Mutating a minibinder against an HxlR-type helix-turn-helix protein

The target was an HTH hxlR-type domain-containing protein, or possibly one domain of it, with this sequence: MEAFVALDVPHSGACRTVTEVLSRVGDKWSMQVVMCLDEGPVRFNQLRRAIDGISQRMLTRTLRGLERDGLVSRAVTPSIPPRVDYSLTPLGHSLKCPVKALGAWAVTNREAIADARAKFDAECDED

The binder began as this 70-residue design: SKYRASRRTTRALRKYLYDFDIKVDADGNLIFPDGDESILPEFLEGLADESPEAYEMMMRVIRGEDDDDD

A model of the two together, with the target as the first chain:
């Protein structure tokens, strides 16, 4: 009588919701931007320097996506040259704890994940 | 002595435009990636921070100051 266990399969409903949220914040650039904005507004070039390996093009795309999703606010001061400050919105602030927790979990469990991966790879290669 | 744009400054500006994926058309207008002109302030702030000389060159292009020369 397990025929209906799959009736509400997570990937068809709740899993899709989780996947959509993770897609909005799931790349390493988005998470790193959110963490960089933790303590207040940051200028664009300061973000560029703080996020190792990010290009100007990738940072611009990441910030535009976060702004579009309502997680980041952009403030332009019309000086010469202009000044652009990025900050977390209230919605973006609500993500800080989940993002920090996920990062901490990943660091804490790095060795266990590596061990599991090695076991999987060995079993897949053999059988 | 008068300010003059160096070849190094011109190369730096071209590289910076390329890194932002910003193009300049035959009329001197900036062509932004995906038509998103809203990134101009970020580009200008970053350019000025990296090279004040290249920023000044870019501002002359943007203002159309071909007669404000020299």
């Amino acid at each position: 009588m397990e025929a209906f266990v799959a009736l509400d399969v997570p990937h068809s409903g709740a899993c899709r919701t989780v996947t959509e949220v993770l897609s909005r914040v799931g790349d390493k650039w988005s998470m790193q931007v959110v963490m960089c904005l933790d303590e207040g507004p940051v200028r664009f070039n300061q973000l560029r320097r703080a996020i190792d390996g990010i290009s100007q093009r990738m940072l611009t795309r990441t910030l535009r996506g976060l702004e579009r999703d309502g997680l980041v606010s952009r403030a332009v001061t019309p000086s010469i040259p202009p000044r652009v400050d990025y900050s977390l919105t209230p919605l973006g602030h609500s993500l800080k704890c989940p993002v920090k927790a996920l990062g901490a979990w990943a660091v804490t469990n790095r060795e266990a994940i590596a061990d599991a991966r090695a076991k999987f790879d060995a079993e897949c290669d053999e059988d | 002595s008068k300010y003059r744009a160096s070849r190094r400054t011109t190369r730096a500006l071209r590289k910076y435009l390329y890194d932002f994926d910003i193009k300049v058309d035959a009329d001197g207008n900036l062509i932004f990636p995906d038509g998103d002109e809203s990134i101009l302030p970020e580009f200008l702030e970053g350019l000025a921070d990296e090279s004040p000389e290249a920023y000044e060159m870019m501002m002359r292009v943007i203002r159309g100051e071909d007669d404000d020369d020299d």

The target's site was rich in arginine: R48, R49, R57 and R64 in helices, R74 and R83 in strands, and R43 in a loop. Among them lay polar residues such as N45, Q56 and Y86, and nonpolar surface from F44, V76, V84 and the loop residues I80, P81 and P82. The binder met this site mainly through helix 2.

All structures and binding effects here were computed, and only experiments could confirm them. Each trial mutated the best design so far, called the reference.

In trial 1, the L44->W + Y55->I variant was predicted to perform worse than the reference. Binder L44, in helix 2, had rested against target P82, and Y55, in helix 3, against target P81. The variant could not be placed reliably on the target. A bulky tryptophan or the loss of the tyrosine ring may have spoiled the fit around these prolines.

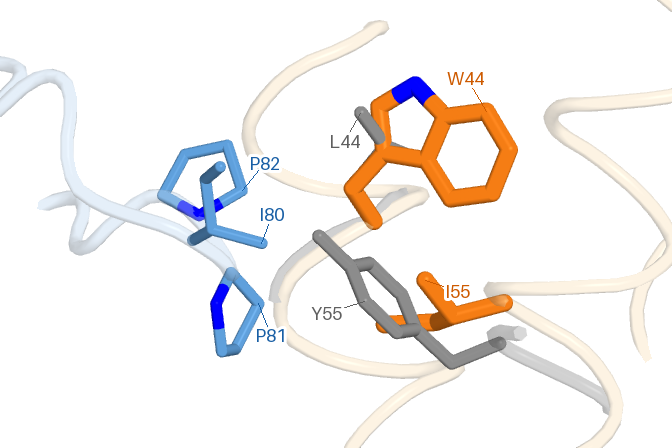
L44->W + Y55->I beside target I80, P81 and P82, with old side chains gray, new ones orange and target residues blue. In every panel, a dashed line is a polar contact in that particular model; the text follows the consensus of the predictions, so the two can differ.

In trial 2, the prediction placed T10->I above the reference. Neither side chain at this helix 1 position made a lasting contact with the target, so contacts did not explain the gain. Isoleucine may have suited the binder's own helix better. The mutation was carried forward.

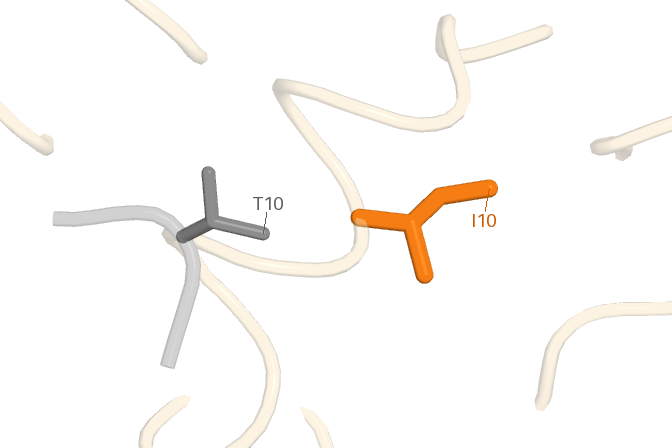
T10->I, with the old binder laid onto the new pose and no target residue near enough to draw.

In trial 3, D19->F made the design a poorer predicted binder than the reference. In helix 1, the backbone of D19 had hydrogen-bonded to that of target R57, whereas phenylalanine lay against target R48. Binder D21 also lost its contact with R57. New contacts, including a salt bridge from binder D34 to R57, apparently did not compensate.

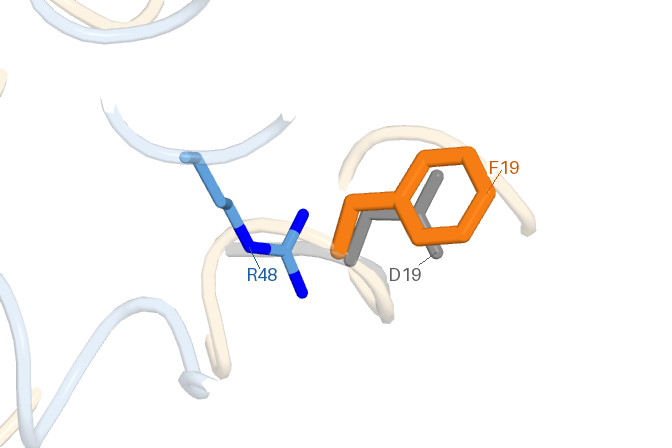
D19->F beside target R48, with the old binder laid onto the new pose.

In trial 4, E45->D was predicted to bind about as well as the reference. Binder E45, in helix 2, formed a salt bridge with target R43 and a hydrogen bond to the backbone of target V84. Aspartate kept both and also touched target P82 and R83, suggesting that a shorter acid could do the same job. The reference retained E45.

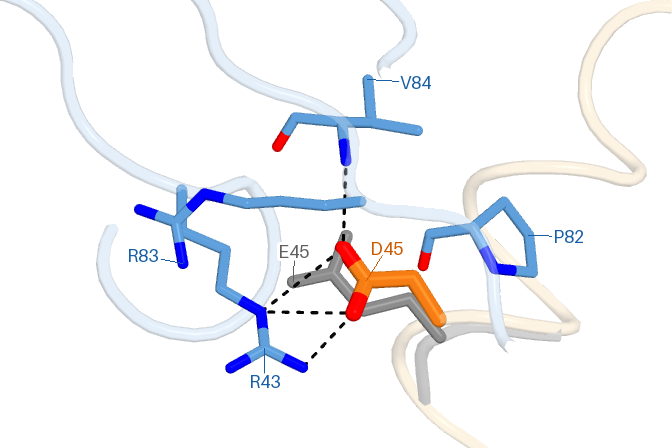
E45->D beside target R43, P82, R83 and V84.

In trial 5, the I39->L + D49->S + Y55->F variant performed far worse than the reference in the prediction. In helix 2, I39 had only grazed target T60 and R74, and D49 had hydrogen-bonded to target N45. Binder Y55 had covered target I80 and P81. No dependable binding arrangement emerged. Removing an acid near so many arginines was a plausible cause, though no mutation was tested alone.

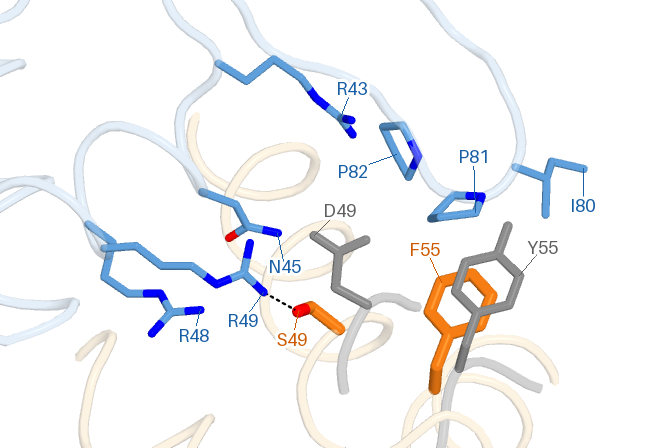
Y55->F and D49->S beside target R43, N45, R48, R49 and I80 to P82.

In trial 6, modelling placed S38->R + L44->M + E45->K far below the reference. Along helix 2, S38 had made a backbone hydrogen bond with target R74, L44 had touched target P82, and E45 had paired with target R43. The variant's position on the target was uncertain. Two new positive side chains, one replacing an acid, may have been repelled by the site.

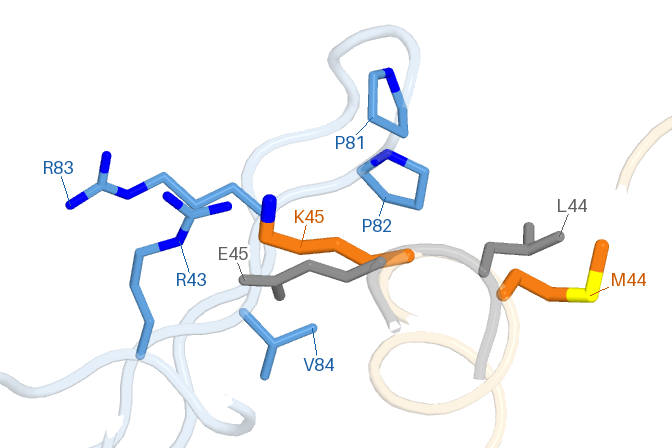
E45->K and L44->M laid onto the earlier pose, beside target R43 and P81 to V84.

In trial 7, G46->S + I62->V made the design a better predicted binder than the reference. In helix 2, G46 had only brushed target N45, whereas serine, with its small hydroxyl side chain, hydrogen-bonded to target Q56. Binder position 62, in helix 3, had no consistent target contact before or after. The new bond offered a likely explanation, but the two effects were not separated. Both mutations were kept.

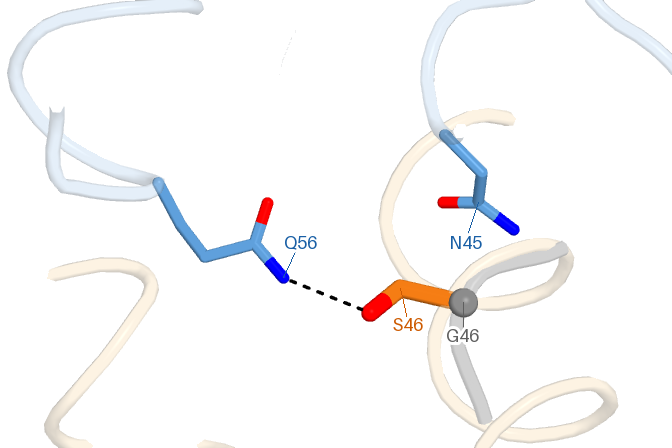
G46->S beside target N45 and Q56.

In trial 8, E45->P was predicted to bind far worse than the reference. Binder E45 had engaged target R43, N45 and V84, and with proline no reliable complex was found. Proline lacks both the carboxylate and a backbone NH, so it probably removed those bonds and may have distorted helix 2.

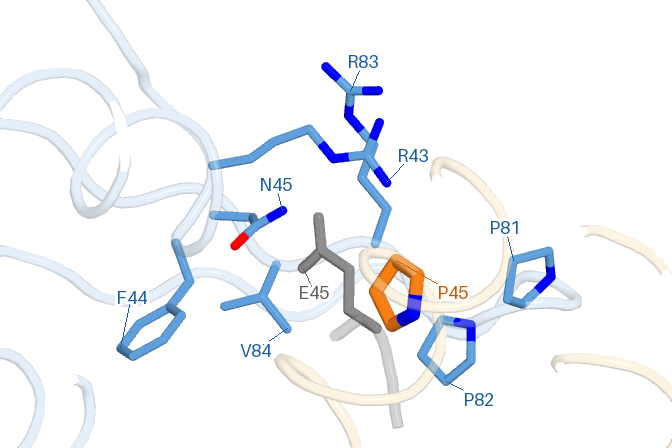
E45->P beside target R43 to N45 and P81 to V84.

In trial 9, the E42->D + E45->S + S46->Q variant was computed to perform far worse than the reference. Binder E42, in helix 2, had lain against target F44 and V84 while forming a salt bridge with target R74 and a hydrogen bond with target Y86. The variant shortened this acid, removed the charge facing target R43 and enlarged the residue facing target Q56. Its placement was unreliable, and any of these changes could have contributed.

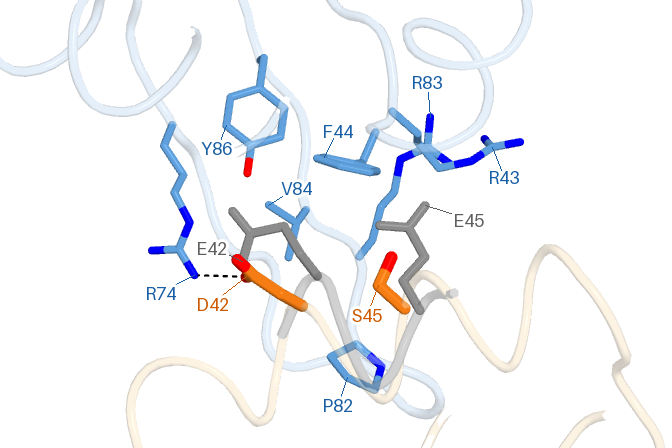
E42->D and E45->S beside target residues including R43, F44, R74, V84 and Y86.

In trial 10, the prediction put E42->D + D49->E below the reference. Binder D42 kept the partners of E42. At binder position 49, glutamate kept the salt bridge to target R49, lost the one to target R48 and gained a hydrogen bond to target N45. Binder F20 also lost contact with target T60. Changing the acids' lengths may have shifted how the binder sat.

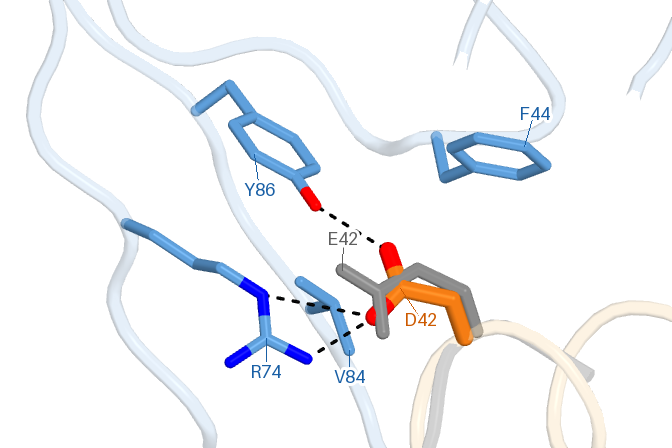
E42->D beside target F44, R74, V84 and Y86.

In trial 11, E45->Q made the design a far poorer predicted binder than the reference. No trustworthy pose remained. Glutamine is about the size of glutamate and can form hydrogen bonds, but cannot form a salt bridge with target R43. Together with the tolerated aspartate, this suggested that charge mattered more than length here.

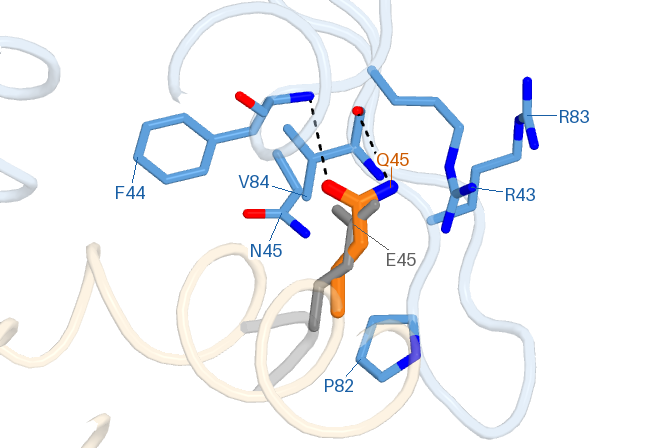
E45->Q beside target R43 to N45 and P82 to V84.

In trial 12, I39->E + E45->Y + Y55->L was expected to bind far worse than the reference. Binder I39 had lightly touched target R64 and R74, E45 had paired with target R43, and Y55 had covered target I80 and P81. The variant found no well-defined position. Losing E45 was a likely cause, although the other mutations could not be excluded.

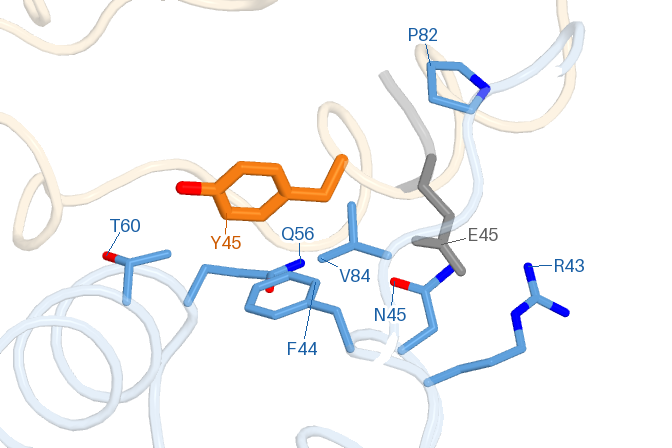
E45->Y laid onto the earlier pose, beside target R43 to N45, Q56, T60, P82 and V84.

In trial 13, the D36->G variant was predicted to perform far worse than the reference. Binder D36, in the loop before helix 2, had formed a salt bridge with target R64, which glycine scarcely reached. Further along, binder E45 lost its contacts with target N45, and binder S46 its bond to target Q56. The loop's salt bridge, or its lower flexibility with aspartate, may have helped seat the helix.

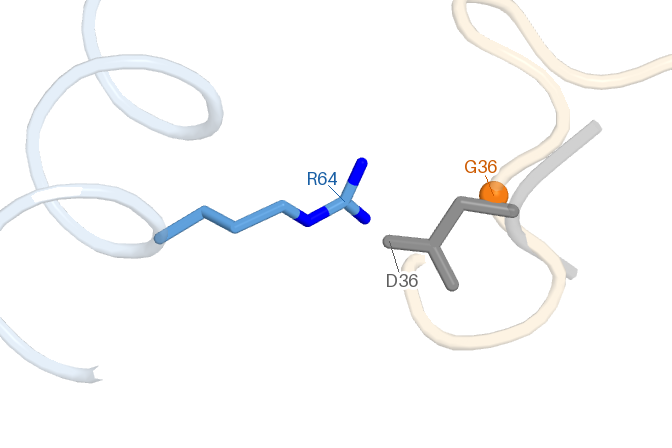
D36->G beside target R64.

In trial 14, modelling placed E45->W far below the reference. The contacts with target R43, N45 and V84 gave way to an uncertain pose. Like glutamine, tryptophan could offer R43 no negative charge, and its bulk may have added crowding.

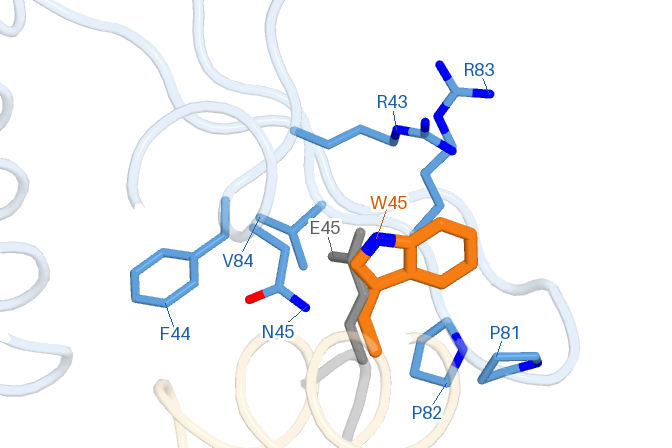
E45->W beside target R43 to N45 and P81 to V84.

In trial 15, Y18->A + D49->E + E56->R made the design a better predicted binder than the reference. This time binder E49 kept the salt bridges to both target R48 and R49 while adding packing and a hydrogen bond with target N45. Binder P33 and D34 also engaged target R57, and binder E45 touched target R83. Binder positions 18, in helix 1, and 56, in helix 3, had no persistent target contact in either form. Glutamate's longer reach may have helped, but the other mutations could have acted indirectly. All three were kept.

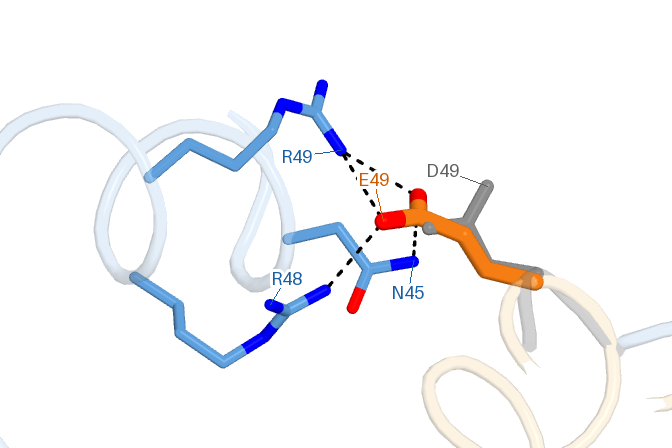
D49->E beside target N45, R48 and R49.

In trial 16, E42->D was predicted to bind far worse than the reference. Aspartate still contacted target F44, R74, V84 and Y86, so its own partners did not explain the drop. Elsewhere, target T60 touched binder I39 instead of F20, and target R57 lost binder P33 and D34. Perhaps the shorter acid reached its partners only by pulling the binder out of position, which would also fit trial 10.

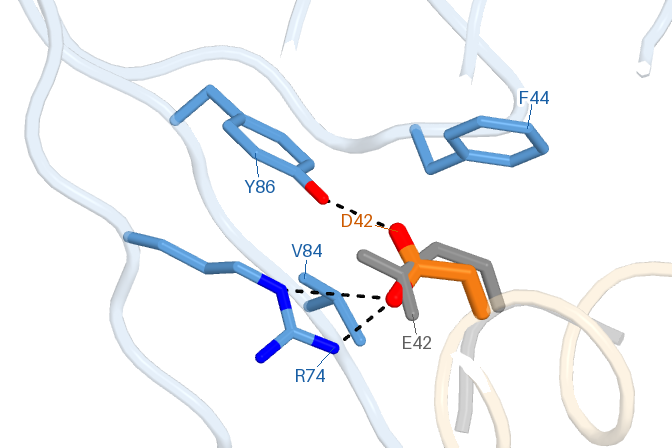
E42->D beside target F44, R74, V84 and Y86.

The best design came from trial 15 and carried T10->I + Y18->A + G46->S + D49->E + E56->R + I62->V. It was predicted to bind far better than the start, with a confidently modelled interface.

Its sequence was: SKYRASRRTIRALRKYLADFDIKVDADGNLIFPDGDESILPEFLESLAEESPEAYRMMMRVVRGEDDDDD

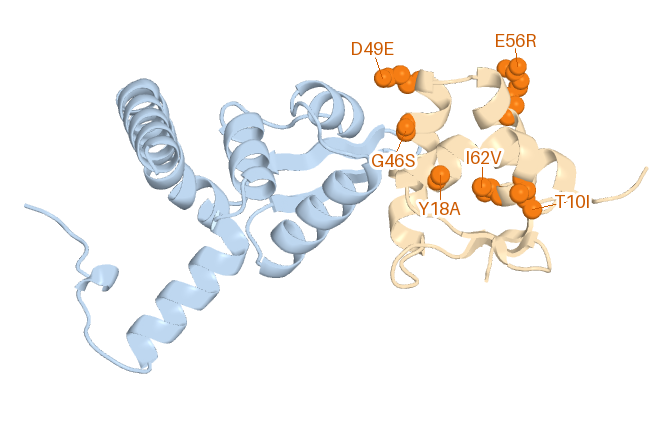
The final complex, with the target pale blue, the binder pale orange and side chains that differ from the start as orange spheres.

For this target, the predictions favored a binder with acids placed to meet the arginines. Binder position 45 needed a negative charge facing target R43, from glutamate or aspartate. Position 42 preferred the full length of glutamate, facing target R74 and Y86, and position 36 favored aspartate over glycine, facing target R64. Binder S46, facing target Q56, and E49, facing target N45, R48 and R49, belonged to improved designs, though neither was tested alone.

Nonpolar contacts surrounded these acids: binder F20 against target F44, and binder L44, A48 and Y55 against the target's I80 to P82 loop. Every variant that changed L44 or Y55 fared worse, always with several mutations at once. The predictions argued against a neutral or positive residue at binder position 45, a shorter acid at 42, glycine at 36 and phenylalanine at 19.